# A nanobody against a DUF3781 domain-containing protein

The target is a DUF3781 domain-containing protein from the Terrabacteria group.

Target sequence: MKKLIENLDKLHTTELGKIRILRNLEIENTDVVGYCKTIIKDPLSTITEKGKNFYISKADITLTVNKHSYTIITAHKKK

Starting nanobody, numbered sequentially rather than by an antibody scheme: DVQLQASGGGSVQAGGSLRLSCVASQNISTNYVMGWYRQVPGSQRERVALILNKVTDYAGSVEGRFTISRDNAKNSIYLQMNNLKPEDSAVYYCRAFESRSYWGQGTQVTVSS

The predicted pose of the binder on its target:
Amino acid sequence: MKKLIENLDKLHTTELGKIRILRNLEIENTDVVGYCKTIIKDPLSTITEKGKNFYISKADITLTVNKHSYTIITAHKKK
Amino acid sequence: DVQLQASGGGSVQAGGSLRLSCVASQNISTNYVMGWYRQVPGSQRERVALILNKVTDYAGSVEGRFTISRDNAKNSIYLQMNNLKPEDSAVYYCRAFESRSYWGQGTQVTVSS
């Protein structure tokens, strides 16, 4: 889905989202939005649009992004 | 370079309380996430609590018992640990991070039954 990729400069999250993404993905720096952009740009990622959201999957990682605001809603690893 | 000094560890019986402190050597931007981690020998260091501004997050095993707080005027964070259990015994480390990560040296907490 090229619509999300063309609008990556609008990608953002909240302070609560930042903390939760850091927890869920266990990443080492606080640029959680930048990390999520690398996932979305990865050619091995699958991007689907369903309802209000884009869903991005790469390996065990799943991202949910609101398709109107480009807010990262959730990010997590499959357990 | 930011230096973090953790203190307040010690020995306590189960059900007791301890308050950990972590002081930074200089003013830390509010953009830094700060937190507490713990490690027992032979295990990976685990996240205990994080704070960004007024937003907090806790590991499930400590939620309701531990409280992280931040005092920007003192360049400090704290971990109030109540109702301590033997499984809380570990070396506790404070951390401040944005793009780079700064760690304190650790303070031992030992909880006996």

All structures and outcomes described here are computed predictions, not measurements.

## 1. L50→F/F97→H

The first variant changes binder L50 in CDR2 and F97 in CDR3. The starting nanobody, which serves as the baseline, cannot be placed reliably on the target, so neither residue has known partners. Against this baseline, the pair is predicted to bind worse. The variant also lacks a reliable pose, leaving no contacts to explain the result.

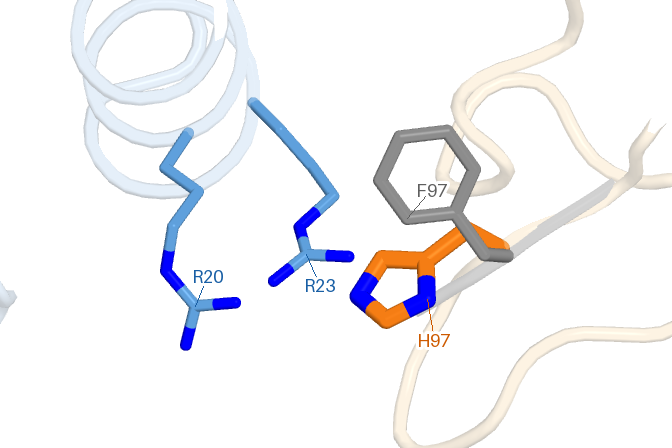
F97→H near target R20 and R23, with the old binder overlaid on the new pose, the old side chain gray, the new one orange and target residues blue. Each close-up shows one of several predicted models, with close polar atoms joined by dashes; some don't hold up in repeat predictions, and the text doesn't count them.

## 2. F97→V

Binder F97, still without assignable contacts, now becomes valine on its own. This substitution appears favorable to predicted binding and enters the baseline. A defined complex emerges, with V97 resting against target L22 in a helix and N29 and T30 in the following loop. A compact, branched side chain probably fits this junction better than an aromatic ring.

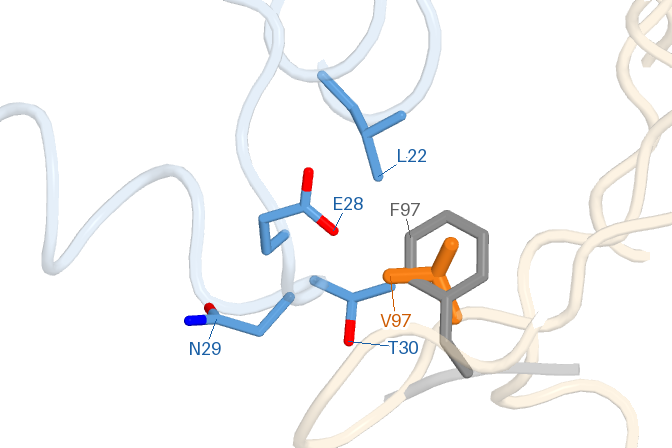
F97→V beside target L22, E28, N29 and T30.

## 3. E98→A

Binder E98 in CDR3, here shortened to alanine, hydrogen-bonds through its backbone to target T30. For predicted binding, the substitution is beneficial, and it is carried forward.

A98 keeps those bonds, and binder S101 gains one to the backbone of target E28. Binder V33 and D57 lose packing against target T30 and R23, respectively. Since position 98 engages through its main chain, the glutamate may have contributed little except an unwelcome charge near the acidic target E28.

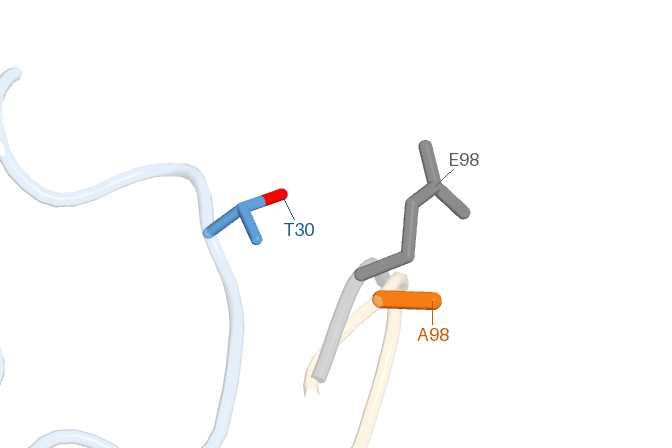
E98→A beside target T30.

## 4. L52→A

Binder L52 in CDR2 lies across target E15, K18 and I19 on the helix, and this variant trims it to alanine. Relative to the baseline, predicted binding is far worse. A52 reaches only I19, and renewed contact between binder V33 and target T30 does not compensate. Leucine probably matters because it is long enough to cover the nonpolar stems of the two charged target residues as well.

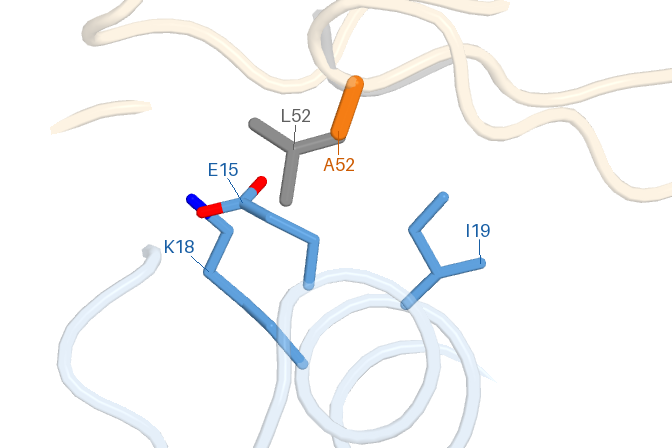
L52→A with target E15, K18 and I19.

## 5. L50→W/D57→N

Binder L50 and D57, both in CDR2, touch target I19, and D57 also forms a salt bridge with target R23. Placed in the baseline, tryptophan and asparagine seem strongly unfavorable to modelled binding.

The complex is no longer well defined. The indole may crowd I19, and neutral asparagine cannot preserve a salt bridge, but the effects cannot be separated. Both variants with a ring at position 50 fare poorly, though each carries a second substitution.

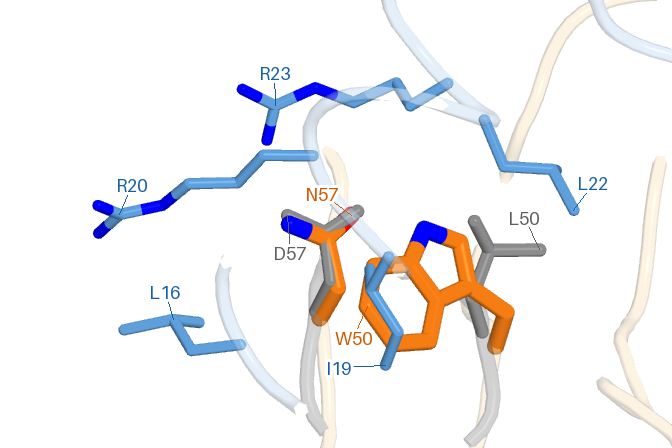
L50→W/D57→N overlaid on the baseline pose, with target L16, I19, R20, L22 and R23.

## 6. V33→R

Arginine replaces binder V33, a CDR1 residue in contact with target L22. The substitution is predicted to be very harmful to binding, and the nanobody loses its reliable placement. A likely reason is that a long, charged side chain finds neither room nor enough solvation at a small hydrophobic contact.

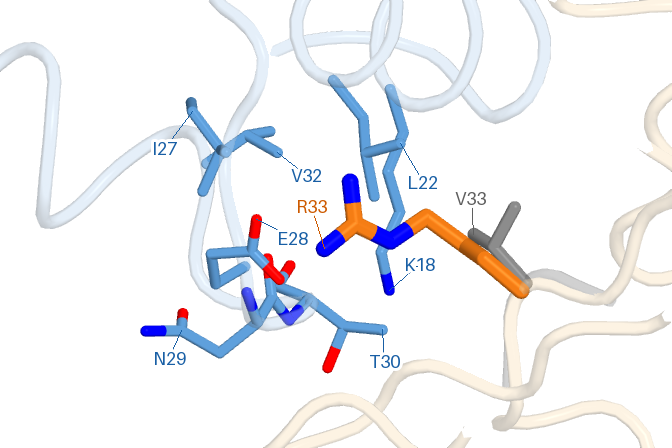
V33→R overlaid on the baseline pose, with target K18, L22, I27 through T30, and V32.

## 7. R100→D

Binder R100 in CDR3 only grazes target E28 and N29, and aspartate reverses its charge. Compared with the baseline, the variant is computed to bind far worse.

D100 makes the same marginal contacts, but binder R95 and S101 lose hydrogen bonds to the backbone of target I27 and E28, respectively. Added packing by binder V33, N53 and D57 does not offset this. Repulsion between D100 and target E28 plausibly loosens CDR3 from the target loop.

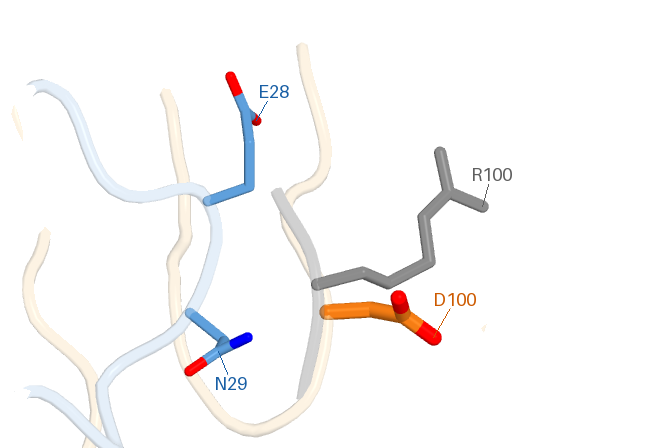
R100→D near target E28 and N29.

## 8. V97→P

Binder V97, which sits against target L22, N29 and T30, becomes proline. In the baseline, this change appears highly unfavorable to predicted binding. No dependable pose remains. Although similar to valine in size, proline restricts the backbone and lacks an amide hydrogen, so it may distort the stretch that pairs binder A98 with target T30.

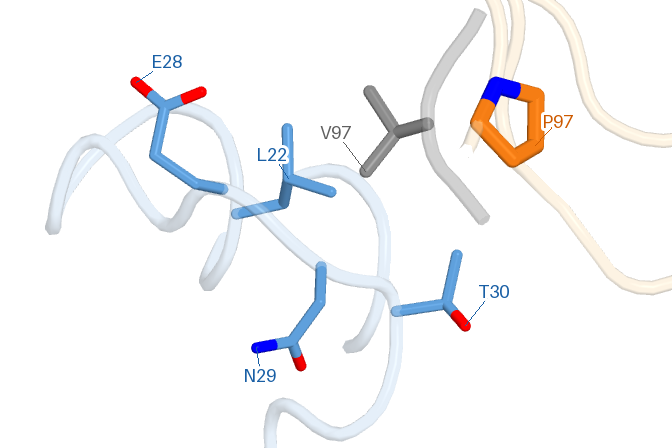
V97→P overlaid on the baseline pose, with target L22, E28, N29 and T30.

## 9. Y32→F

This substitution removes the hydroxyl from binder Y32, a CDR1 residue that brushes target T30. For predicted binding it is essentially inconsequential, and the baseline keeps tyrosine. F32 has no persistent target partner, which suggests that neither the hydroxyl nor the faint contact contributes much.

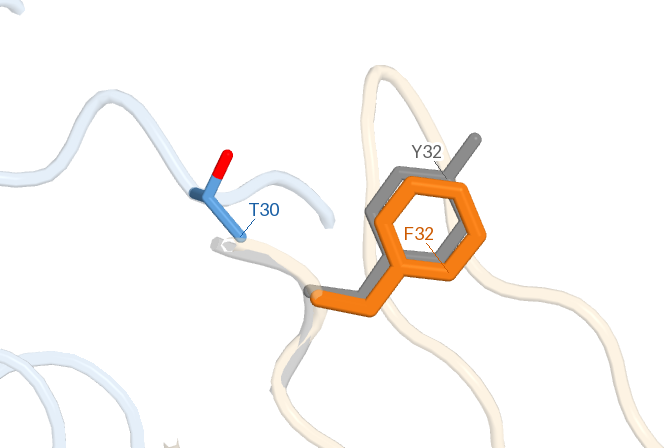
Y32→F near target T30.

## 10. V55→F

Phenylalanine replaces binder V55 in CDR2, which nestles against target L16 and I19. Against the baseline, modelled binding is far worse. The nanobody adopts a different pose, with F55 meeting target L22, R23 and E26. The ring probably cannot fit the original site, so these contacts are better read as displacement than as an extended interface.

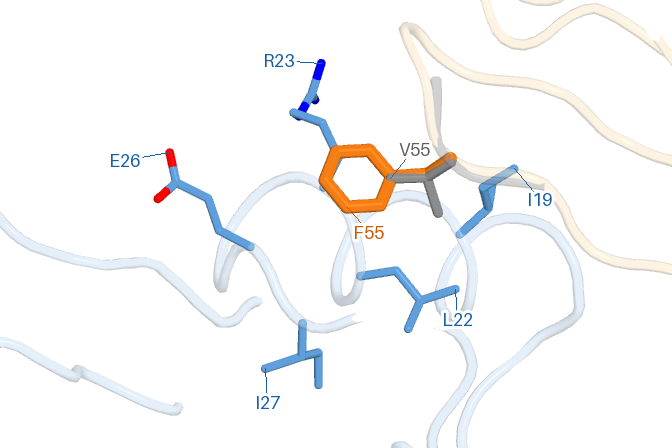
V55→F with target I19, L22, R23, E26 and I27, the old binder overlaid on the new pose.

## 11. R100→Y

Binder R100, at the fringe of target E28 and N29, now becomes a neutral aromatic residue. The substitution seems unfavorable to predicted binding.

Y100 stays at the fringe. Binder S101 loses a hydrogen bond to the backbone of target E28 while gaining packing against that residue, and binder V33 gains contact with target T30. Arginine thus ranks above tyrosine, with aspartate the most costly, as expected if positive charge near E28 helps even without close contact.

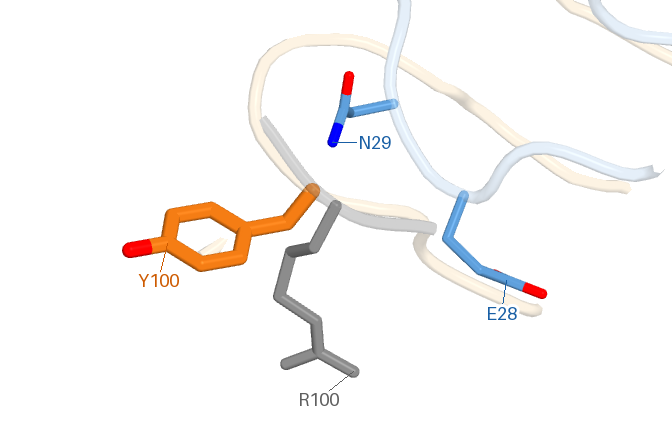
R100→Y near target E28 and N29.

## 12. L52→A/N53→G

Two CDR2 neighbors shrink together: binder L52, which covers target E15, K18 and I19, and binder N53, which hydrogen-bonds to E15. For computed binding, the pair is very harmful.

A52 retains only I19 and G53 scarcely reaches E15, while binder V33 picks up target T30. Because L52→A causes a large loss by itself, this variant does not establish the worth of the N53 hydrogen bond.

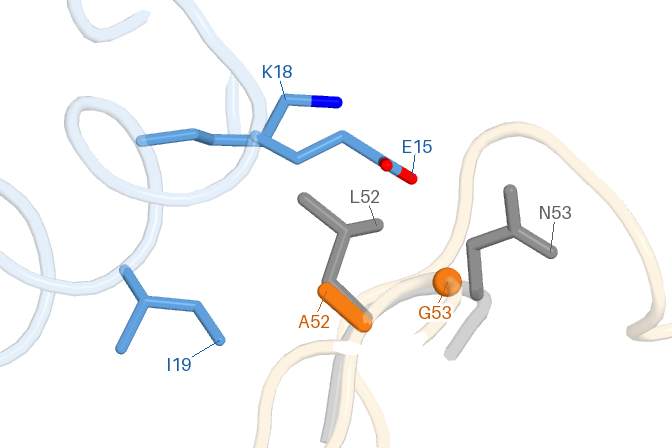
L52→A/N53→G with target E15, K18 and I19.

## 13. V55→W

Binder V55, the partner of target L16 and I19, is enlarged to tryptophan. The variant is predicted to bind far worse than the baseline and cannot be positioned with confidence. Together with the phenylalanine result, this suggests that the site has room for a small hydrophobic group but not for an aromatic ring.

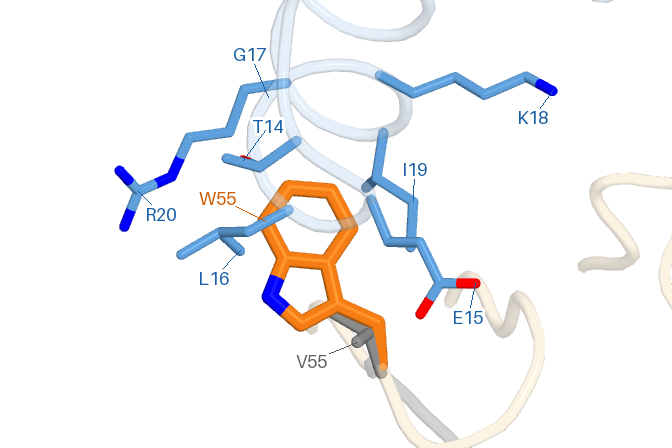
V55→W overlaid on the baseline pose, with target T14 through R20.

## 14. N31→D/Y32→W

In CDR1, binder N31 lightly touches target K18 and T30, and binder Y32 grazes target T30. Aspartate and tryptophan at these positions appear favorable to predicted binding, and both join the baseline.

The backbone of D31 hydrogen-bonds to target K18 and T30, whereas W32 remains peripheral. Binder N53 gains packing against target E15, while target T30 loses its packing with binder V97 and a hydrogen bond with binder A98. The new negative charge may draw CDR1 toward K18, or tryptophan may adjust the shape of the loop. Neither substitution is tested alone, so the gain belongs to the pair.

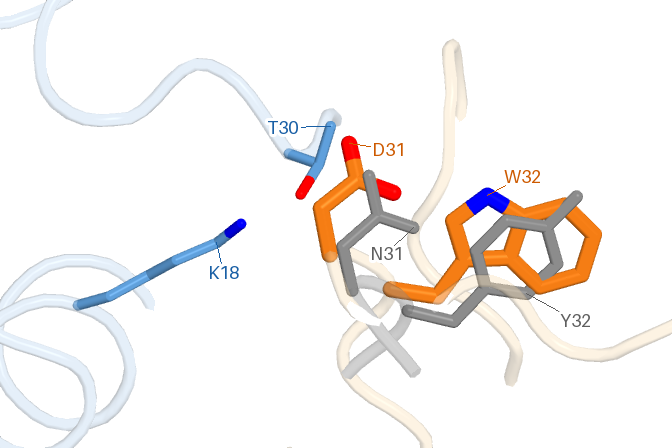
N31→D/Y32→W with target K18 and T30.

## 15. L52→I

Binder L52, spanning target E15, K18 and I19, is exchanged for its isomer. For modelled binding, the substitution is harmful. I52 touches the same residues, so the contacts do not explain the loss. Branching closer to the backbone may make the fit against the helix less comfortable.

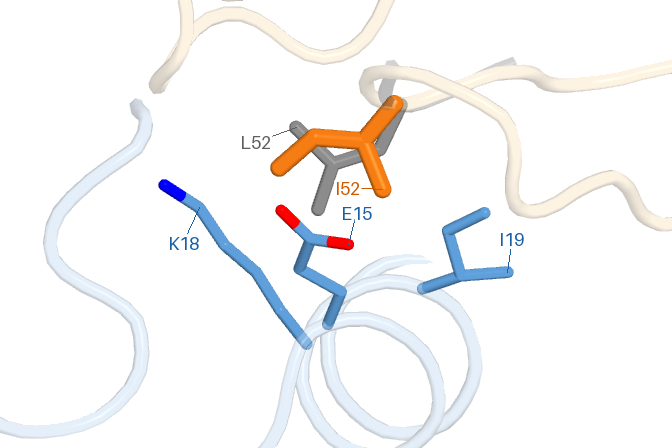
L52→I with target E15, K18 and I19.

## 16. T30→S

The binder's own T30, in CDR1, has no lasting contact with the target. With serine in its place, predicted binding is about equivalent to the baseline, which stays unchanged. S30 likewise has no steady partner, so the missing methyl group probably matters little. Binder D57 gains packing against target R23 without evident benefit.

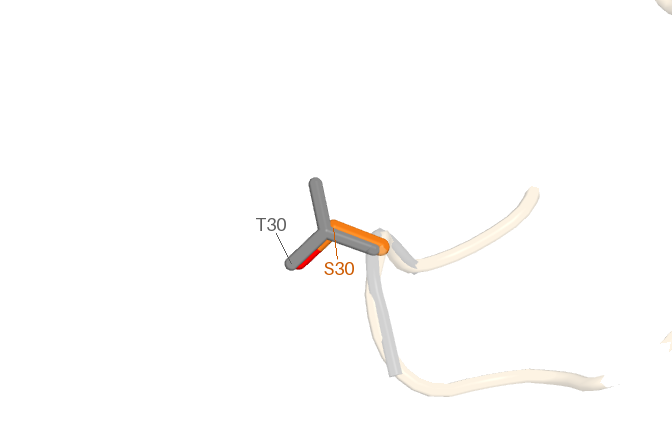
Binder T30→S, with no target residue near enough to be drawn.

## 17. T30→S/L52→F

Serine at the noncontacting binder T30 is now combined with phenylalanine at binder L52, which lies over target E15, K18 and I19. The pair seems to make little difference to predicted binding and is not retained.

F52 covers the same target residues, and S30 remains unengaged. Binder V55 and D57 add packing against target E15 and R23, respectively. Since T30→S alone is about neutral, phenylalanine appears to be tolerated. Like leucine, and unlike alanine or isoleucine, it carries its bulk beyond an unbranched β-carbon, which may be what this surface requires.

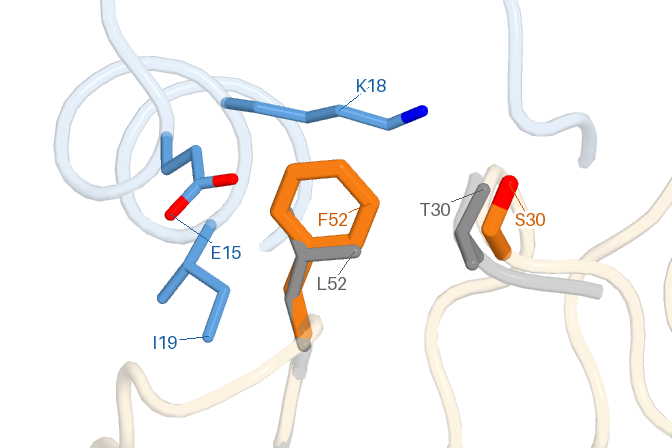
T30→S/L52→F with target E15, K18 and I19.

## The resulting design and the target's preferences

The best design is variant 14, which carries N31→D/Y32→W/F97→V/E98→A and is predicted to bind far better than the starting nanobody.

Final sequence: DVQLQASGGGSVQAGGSLRLSCVASQNISTDWVMGWYRQVPGSQRERVALILNKVTDYAGSVEGRFTISRDNAKNSIYLQMNNLKPEDSAVYYCRAVASRSYWGQGTQVTVSS

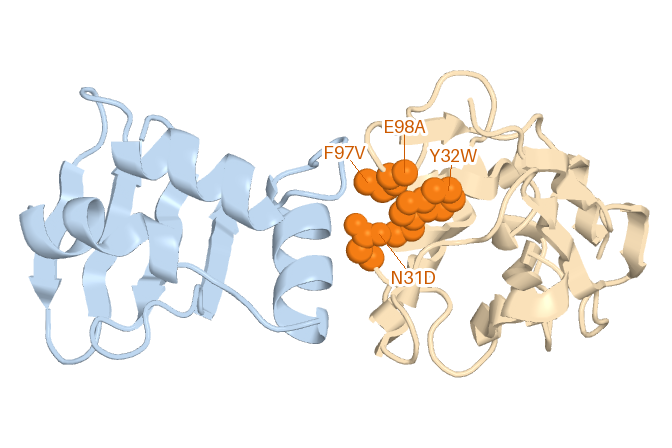
The whole final complex, with the target pale blue, the binder pale orange and side chains that differ from the start as orange spheres.

The confidently modelled interface joins hydrophobic packing on a target helix to hydrogen bonding along the following loop. On the helix, binder L50, L52 and V55 gather around target I19, while binder V33 and V97 meet target L22. The predictions favor valine at binder positions 33, 55 and 97, leucine or phenylalanine at 52 and, less certainly, leucine at 50. Polar contacts border this patch: binder N53 bonds to target E15, binder D57 pairs with target R23, and the backbone of binder D31, favored jointly with W32, bonds to target K18 and T30. Binder framework residue R47 also lies against R23 despite their like charges, but no variant tests it.

Along the loop, binder R95 bonds to the backbone of target I27 and forms a salt bridge with target E28, while binder A98 and S101 pair with the main chain of target T30 and E28. Here the predictions favor alanine over glutamate at 98 and a positive side chain at 100.

They disfavor acidic residues at those two CDR3 positions, arginine at 33, aromatic bulk at 55, phenylalanine or proline at 97, and a truncated or β-branched side chain at 52.